Biochemist: The target is the competence protein TfoX from an Acidobacteriota bacterium: MASNEKLESLPNVGRVIAAKLRKIGIGSVSQFRERDPYEVFEQMRAEVDPDLCRCALASIVGAHYGVKWHKITAESAREYERRHPGFVWGKC

The starting antibody Fv, with heavy chain (HC) and light chain (LC) each numbered sequentially, is: VH: EVQLVESGGGLIQPGGSLRLSCAASGLSFDIPLVSWVRQAPGKGLEWVSVIFHTGRTYYADSVKGRFTISRDNSKNTLYLQMNSLRAEDTAVYYCAREYNTITSWGQGTLVTVSS VL: DIQMTQSPSSLSASVGDRVTITCQASQDISNDLNWYQQKPGKAPKLLIYDASTLKTGVPSRFSGSGSGTDFTFTISSLQPEDIATYYCQQDYGYSDTFGQGTRLEIK

Structural biologist: All structures here are computed, as is every verdict on whether binding rises, falls or holds; nothing is measured.

Biochemist: The first variant is HC His53Ala with LC Asp50Tyr. What do the original residues touch?

Structural biologist: His53 hydrogen-bonds to target Tyr38 and rests against it, Val61 and Tyr65, while Asp50 forms a salt bridge with target Lys68. The predicted effect is strongly negative, and the complex cannot be modelled reliably. Losing either the ring or the charge pair could be responsible.

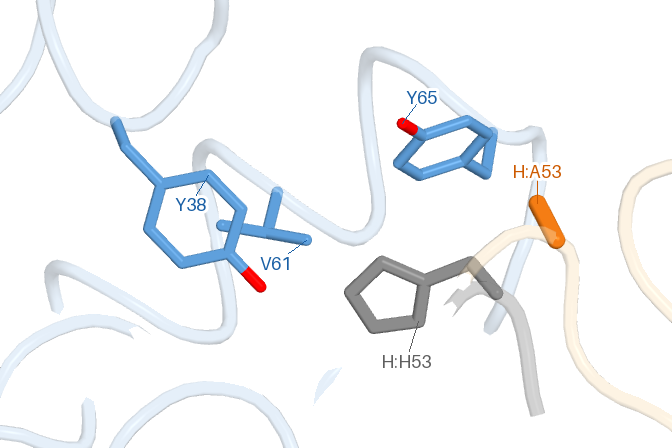
HC His53Ala beside target Tyr38, Val61 and Tyr65, with the old side chain gray, the new one orange and target residues blue. Dashes in these pictures mark polar contacts in a single prediction; the discussion ignores those that don't recur across predictions.

Biochemist: What about HC Leu33Asp/His53Trp?

Structural biologist: Leu33 lies against target Val67 and Lys71, and His53 has the contacts just described. This pair has a negative predicted effect and leaves the binding geometry uncertain. A carboxylate may be unwelcome beside valine, or tryptophan may be too large.

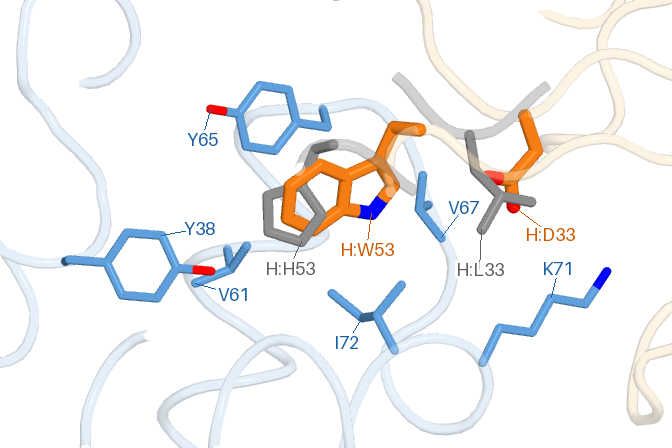
HC Leu33Asp/His53Trp with target Tyr38, Val61, Tyr65, Val67, Lys71 and Ile72.

Biochemist: And LC Gly93Glu?

Structural biologist: That CDR-L3 glycine only grazes target Lys71. The predicted effect is positive, so this becomes the parent sequence. Glutamate also just grazes the lysine, although HC Glu98 now meets Lys71, HC Tyr58 hydrogen-bonds to target Arg78, and LC Tyr92 replaces LC Asp32 as hydrogen-bond partner of target His70. Extra negative charge may suit this lysine-bearing patch, but no direct contact explains the gain.

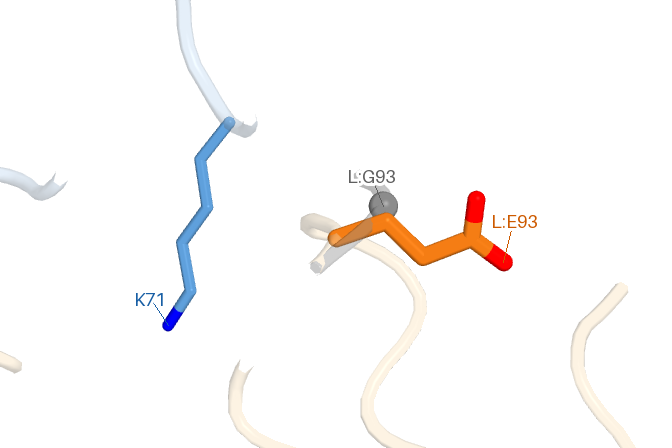
LC Gly93Glu near target Lys71.

Biochemist: How does HC Phe29Gln/His53Ser fare?

Structural biologist: Phe29 has no lasting target contact, while His53 still engages target Tyr38, Val61 and Tyr65. The prediction is strongly negative, with no trustworthy placement of the antibody. Serine probably cannot fill the histidine's space, though losing Phe29 might also unsettle CDR-H1.

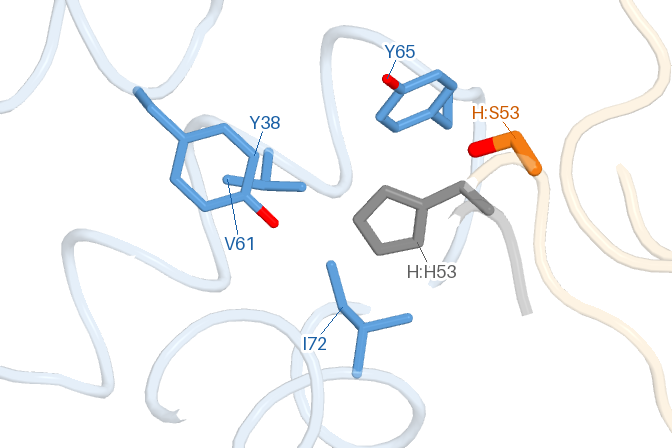
HC His53Ser with target Tyr38, Val61, Tyr65 and Ile72.

Biochemist: What happens with LC Tyr92Asn?

Structural biologist: The tyrosine leans on target His70 and hydrogen-bonds to it. Here the predicted effect is negative. Asparagine keeps touching His70 without the hydrogen bond, and its small polar side chain presumably covers the ring less well.

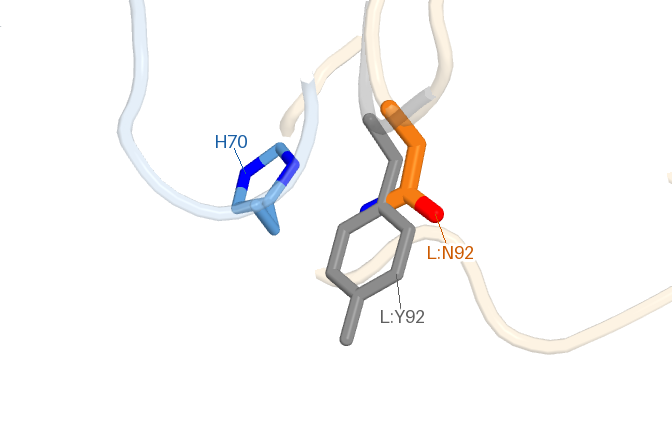
LC Tyr92Asn beside target His70.

Biochemist: And HC Thr101Ser, in CDR-H3?

Structural biologist: Thr101 sits against target Lys68. The mutation is positive in the prediction and joins the parent sequence. Serine only brushes target Gly66 and Lys68, while HC Tyr99 gains contact with target Tyr65 and HC Thr54 with target Glu79; HC Glu98 loses its contact with Lys71. Removing the methyl group may let the loop settle more comfortably.

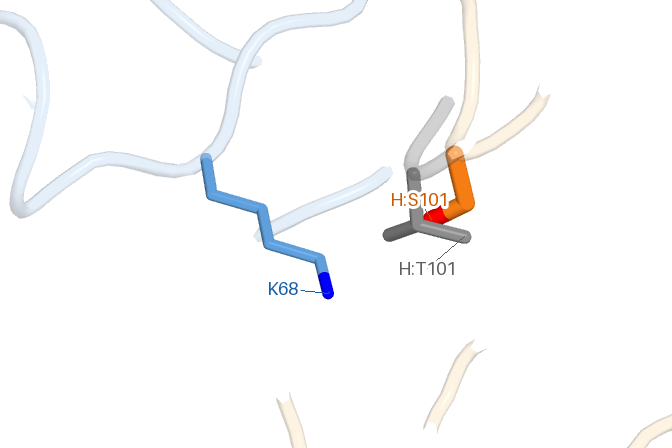
HC Thr101Ser near target Lys68.

Biochemist: What does LC Tyr92Asn do on this new parent sequence?

Structural biologist: Tyr92 now rests on target His70 without a hydrogen bond. The predicted effect is again negative. Asparagine still reaches His70, so the loss of side-chain surface looks a better explanation than a missing bond.

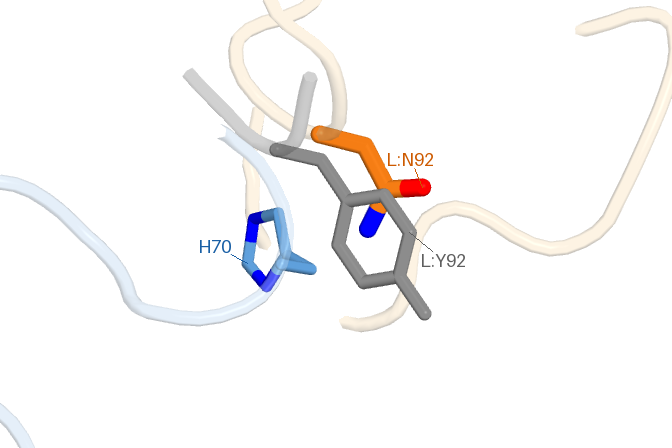
LC Tyr92Asn with target His70.

Biochemist: How about LC Asp96Tyr?

Structural biologist: Asp96 forms a salt bridge with target Lys71. Replacing it has a negative predicted effect. Tyrosine finds no stable partner on the target, so in this setting the charge pair seems to go uncompensated.

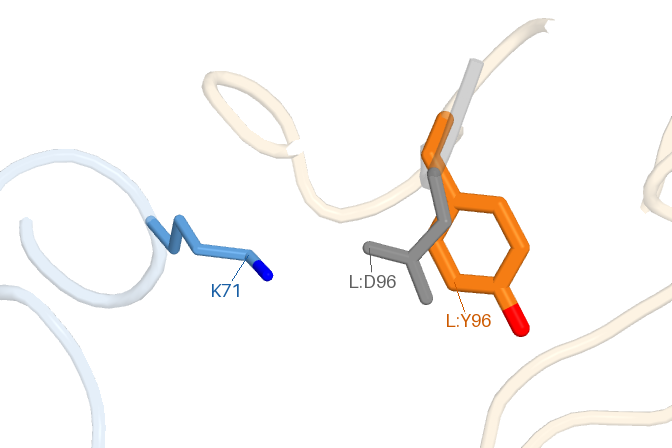
LC Asp96Tyr near target Lys71.

Biochemist: Now HC Tyr99Gln together with LC Tyr92Asn?

Structural biologist: Tyr99 hydrogen-bonds to target Arg33 and lies along Tyr65 and Gly66; Tyr92 covers target His70. The predicted effect is large and negative. Gln99 scarcely reaches Gly66, and although Asn92 hydrogen-bonds to His70, LC Asp91 loses its salt bridge to target Lys71. The drop exceeds that for Tyr92Asn alone, suggesting that Tyr99 matters too.

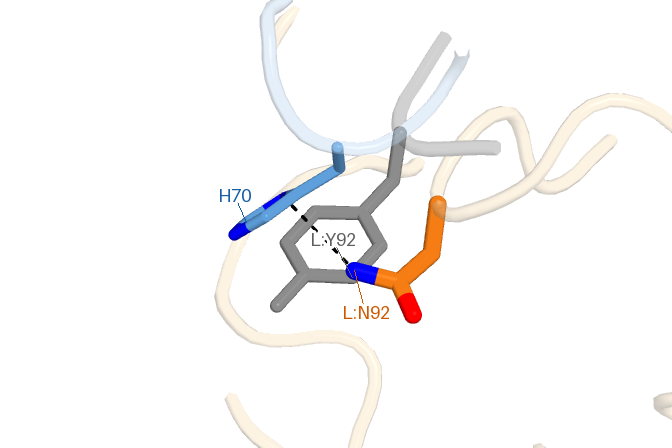
LC Tyr92Asn next to target His70.

Biochemist: And LC Tyr92Leu?

Structural biologist: Again the tyrosine starts against target His70. The predicted effect is neutral, and the parent sequence stays. Leucine keeps that contact, with a backbone hydrogen bond to His70 as well. Set beside asparagine, it suggests a need for nonpolar bulk, aromatic or otherwise.

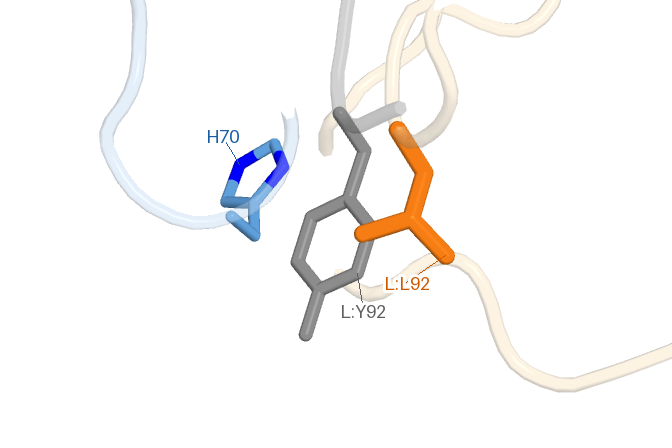
LC Tyr92Leu beside target His70.

Biochemist: What about HC Asp30Gln with LC Asp96Arg?

Structural biologist: Asp30 touches target Tyr65, and Asp96 pairs with target Lys71. A strongly negative effect is predicted, and no dependable complex emerges. Arginine beside lysine could turn attraction into repulsion, but the heavy-chain mutation may contribute.

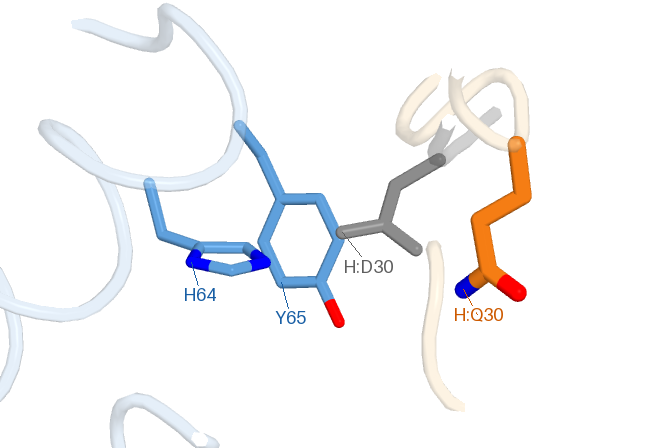
HC Asp30Gln near target His64 and Tyr65.

Biochemist: How does HC Tyr58Arg with LC Tyr94Glu compare?

Structural biologist: Tyr58 lies against target Glu75 and hydrogen-bonds to it, while Tyr94 skims target Lys71. Predicted binding is essentially unchanged, so neither is kept. Arg58 makes no persistent contact and Glu94 stays marginal. Nearby opposite charges do not guarantee salt bridges, and Tyr58 looks dispensable, at least in this pairing.

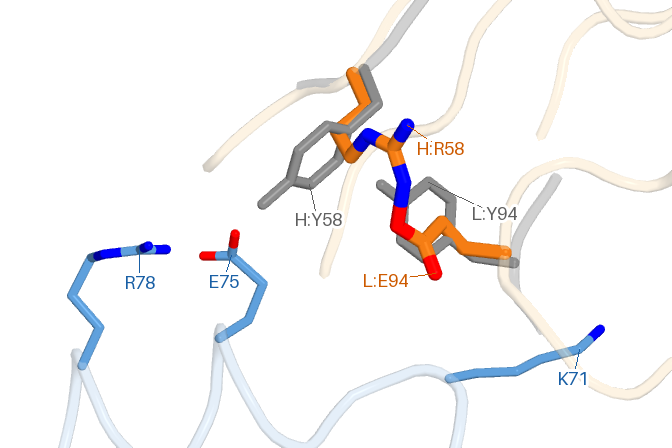
HC Tyr58Arg and LC Tyr94Glu with target Lys71, Glu75 and Arg78.

Biochemist: And HC Pro32Gly with LC Asp96Tyr?

Structural biologist: Pro32, in CDR-H1, rests against target Tyr65, and Asp96 has its salt bridge to target Lys71. The predicted effect is strongly positive, and both mutations enter the parent sequence. Gly32 makes a backbone-to-backbone hydrogen bond with Tyr65, HC Ile31 comes into contact with that tyrosine, and Tyr96 only grazes Lys71.

Unlike proline, glycine has a backbone NH to donate and can flex to position it. Since Asp96Tyr alone is negative on the same parent sequence, Gly32 probably drives the gain, though the two may cooperate.

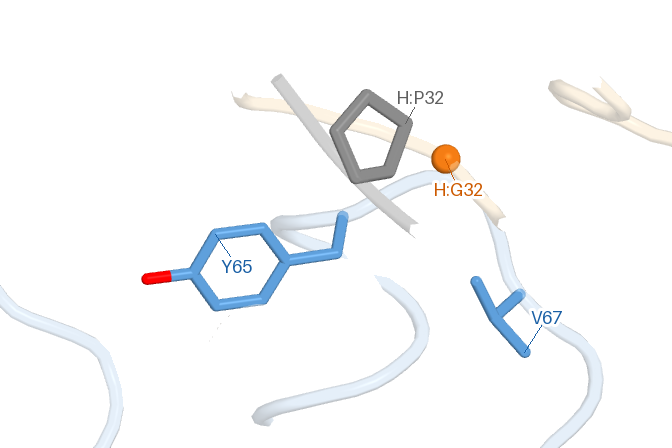
HC Pro32Gly beside target Tyr65 and Val67.

Biochemist: What does HC Asn100Asp do?

Structural biologist: Asn100 touches target Pro11 and makes a backbone-to-backbone hydrogen bond with target Gly66. The prediction is neutral, and asparagine stays. Aspartate preserves both contacts, as one might expect from a similarly shaped residue when the bond uses the main chain.

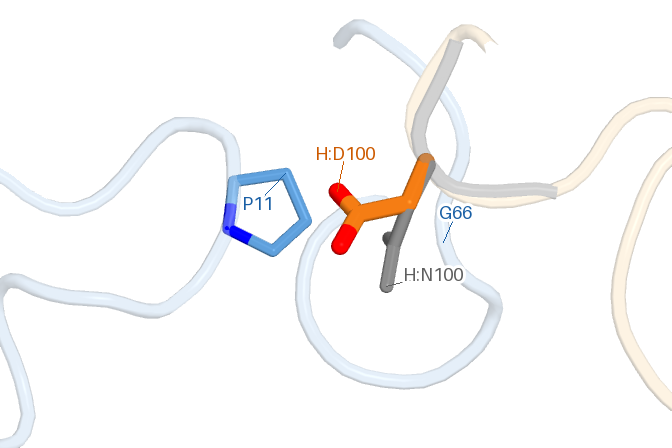
HC Asn100Asp with target Pro11 and Gly66.

Biochemist: And LC Ser95Pro?

Structural biologist: Ser95 has no consistent contact with the target. The predicted effect is negative. Proline makes none either, but CDR-H1 shifts: HC Ile31 and Gly32 lose target Tyr65, and Ile31 meets target Arg33 and His64 instead. HC Phe52 also leaves target Glu75. Stiffening CDR-L3 may alter how the whole Fv sits.

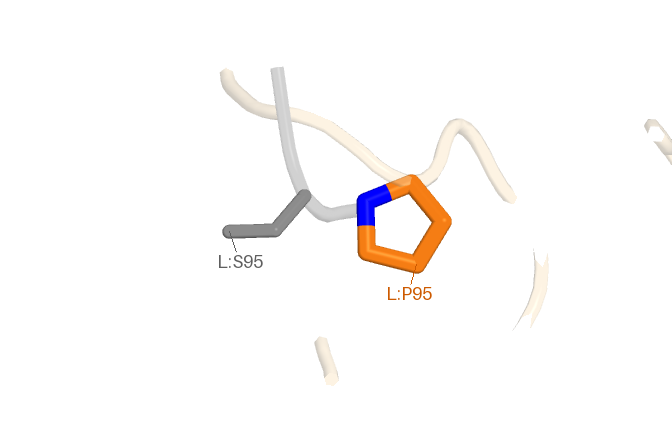
LC Ser95Pro, with no target residue close enough to be drawn.

Biochemist: How about HC Leu33Tyr?

Structural biologist: Leu33 sits against target Val67. The mutation has a large negative predicted effect. Tyrosine reaches Val67, Lys71 and Ile72 and hydrogen-bonds to the Lys71 backbone, so the contacts alone do not explain the result. The larger ring may crowd the site or bury its hydroxyl unfavorably.

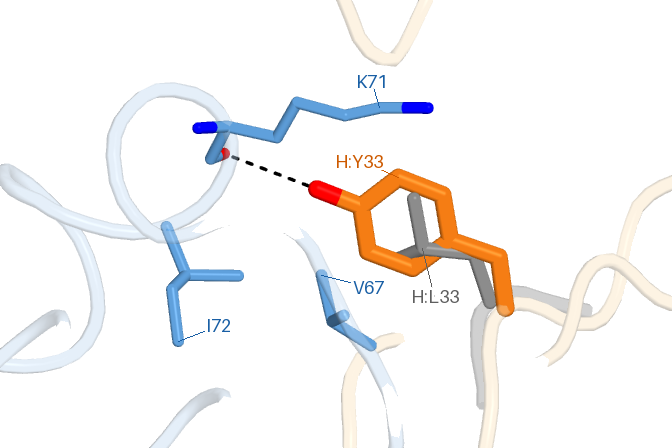
HC Leu33Tyr with target Val67, Lys71 and Ile72.

Biochemist: What about HC Tyr99Lys?

Structural biologist: Tyr99 lies along target Tyr65 and Gly66. The prediction comes out negative. Lysine hardly meets either, and HC Ile31 and Gly32 lose their hold on Tyr65. Like glutamine earlier, a flexible polar chain seems a poor substitute for the flat ring, which may also support the neighboring CDR-H1 contacts.

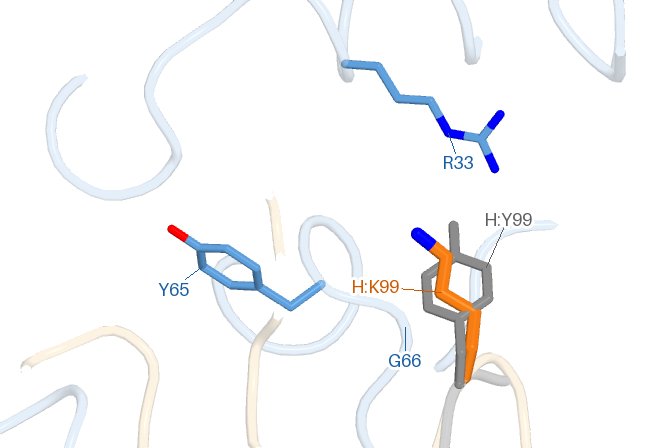
HC Tyr99Lys near target Arg33, Tyr65 and Gly66.

Biochemist: And HC Arg56Gly with LC Asn31Asp?

Structural biologist: Arg56 forms a salt bridge with target Glu75 but also lies against the like-charged target Arg78; Asn31 brushes target Lys68. The predicted effect is neutral, so the parent sequence stands. Gly56 keeps only a faint contact with Glu75, and Asp31 has no regular partner. Lost attraction and relieved repulsion may cancel.

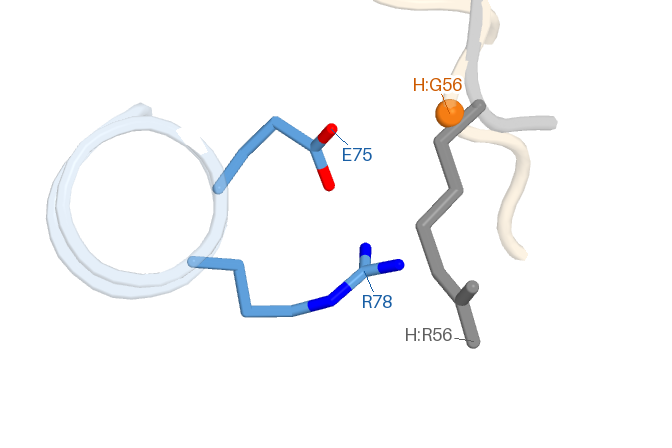
HC Arg56Gly with target Glu75 and Arg78.

Biochemist: Which design is best overall?

Structural biologist: The one carrying HC Pro32Gly/Thr101Ser and LC Gly93Glu/Asp96Tyr. It is predicted to bind far better than the start, with a confidently modelled interface.

Its sequence is: VH: EVQLVESGGGLIQPGGSLRLSCAASGLSFDIGLVSWVRQAPGKGLEWVSVIFHTGRTYYADSVKGRFTISRDNSKNTLYLQMNSLRAEDTAVYYCAREYNSITSWGQGTLVTVSS VL: DIQMTQSPSSLSASVGDRVTITCQASQDISNDLNWYQQKPGKAPKLLIYDASTLKTGVPSRFSGSGSGTDFTFTISSLQPEDIATYYCQQDYEYSYTFGQGTRLEIK

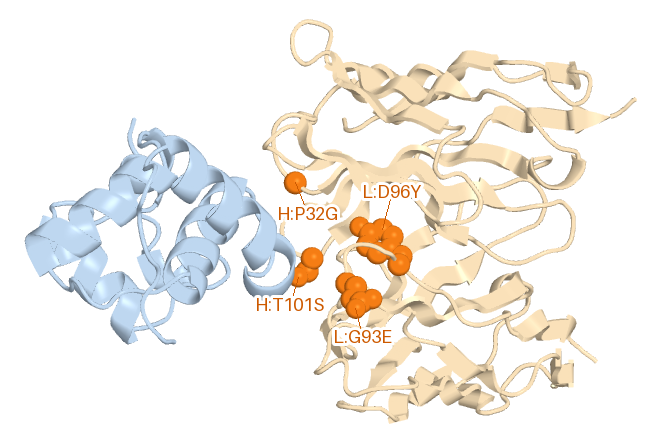
The final complex, with the target pale blue, the binder pale orange and side chains that differ from the start as orange spheres.

Biochemist: So what does this target want from a binder?

Structural biologist: The predictions favor a close fit around target Tyr65, Gly66 and Val67. That means backbone hydrogen bonds from HC Gly32 and Asn100, an aromatic ring at HC 99 and a moderate hydrophobic side chain such as leucine at HC 33. Keeping HC His53 by target Tyr38 looks prudent, although its replacements all come with a second mutation.

Target His70 favors nonpolar bulk at LC 92, either tyrosine or leucine. The target lysines have acidic partners in the final model: LC Asp32 and Asp50 for Lys68, and HC Glu98 for Lys71. Serine at HC 101 and glutamate at LC 93 are favored, apparently indirectly, while HC 56 and 58, facing target Glu75, seem tolerant.

The predictions argue against tyrosine at HC 33, flexible polar side chains at HC 99, asparagine at LC 92, proline at LC 95 and, less certainly, positive charge at LC 96.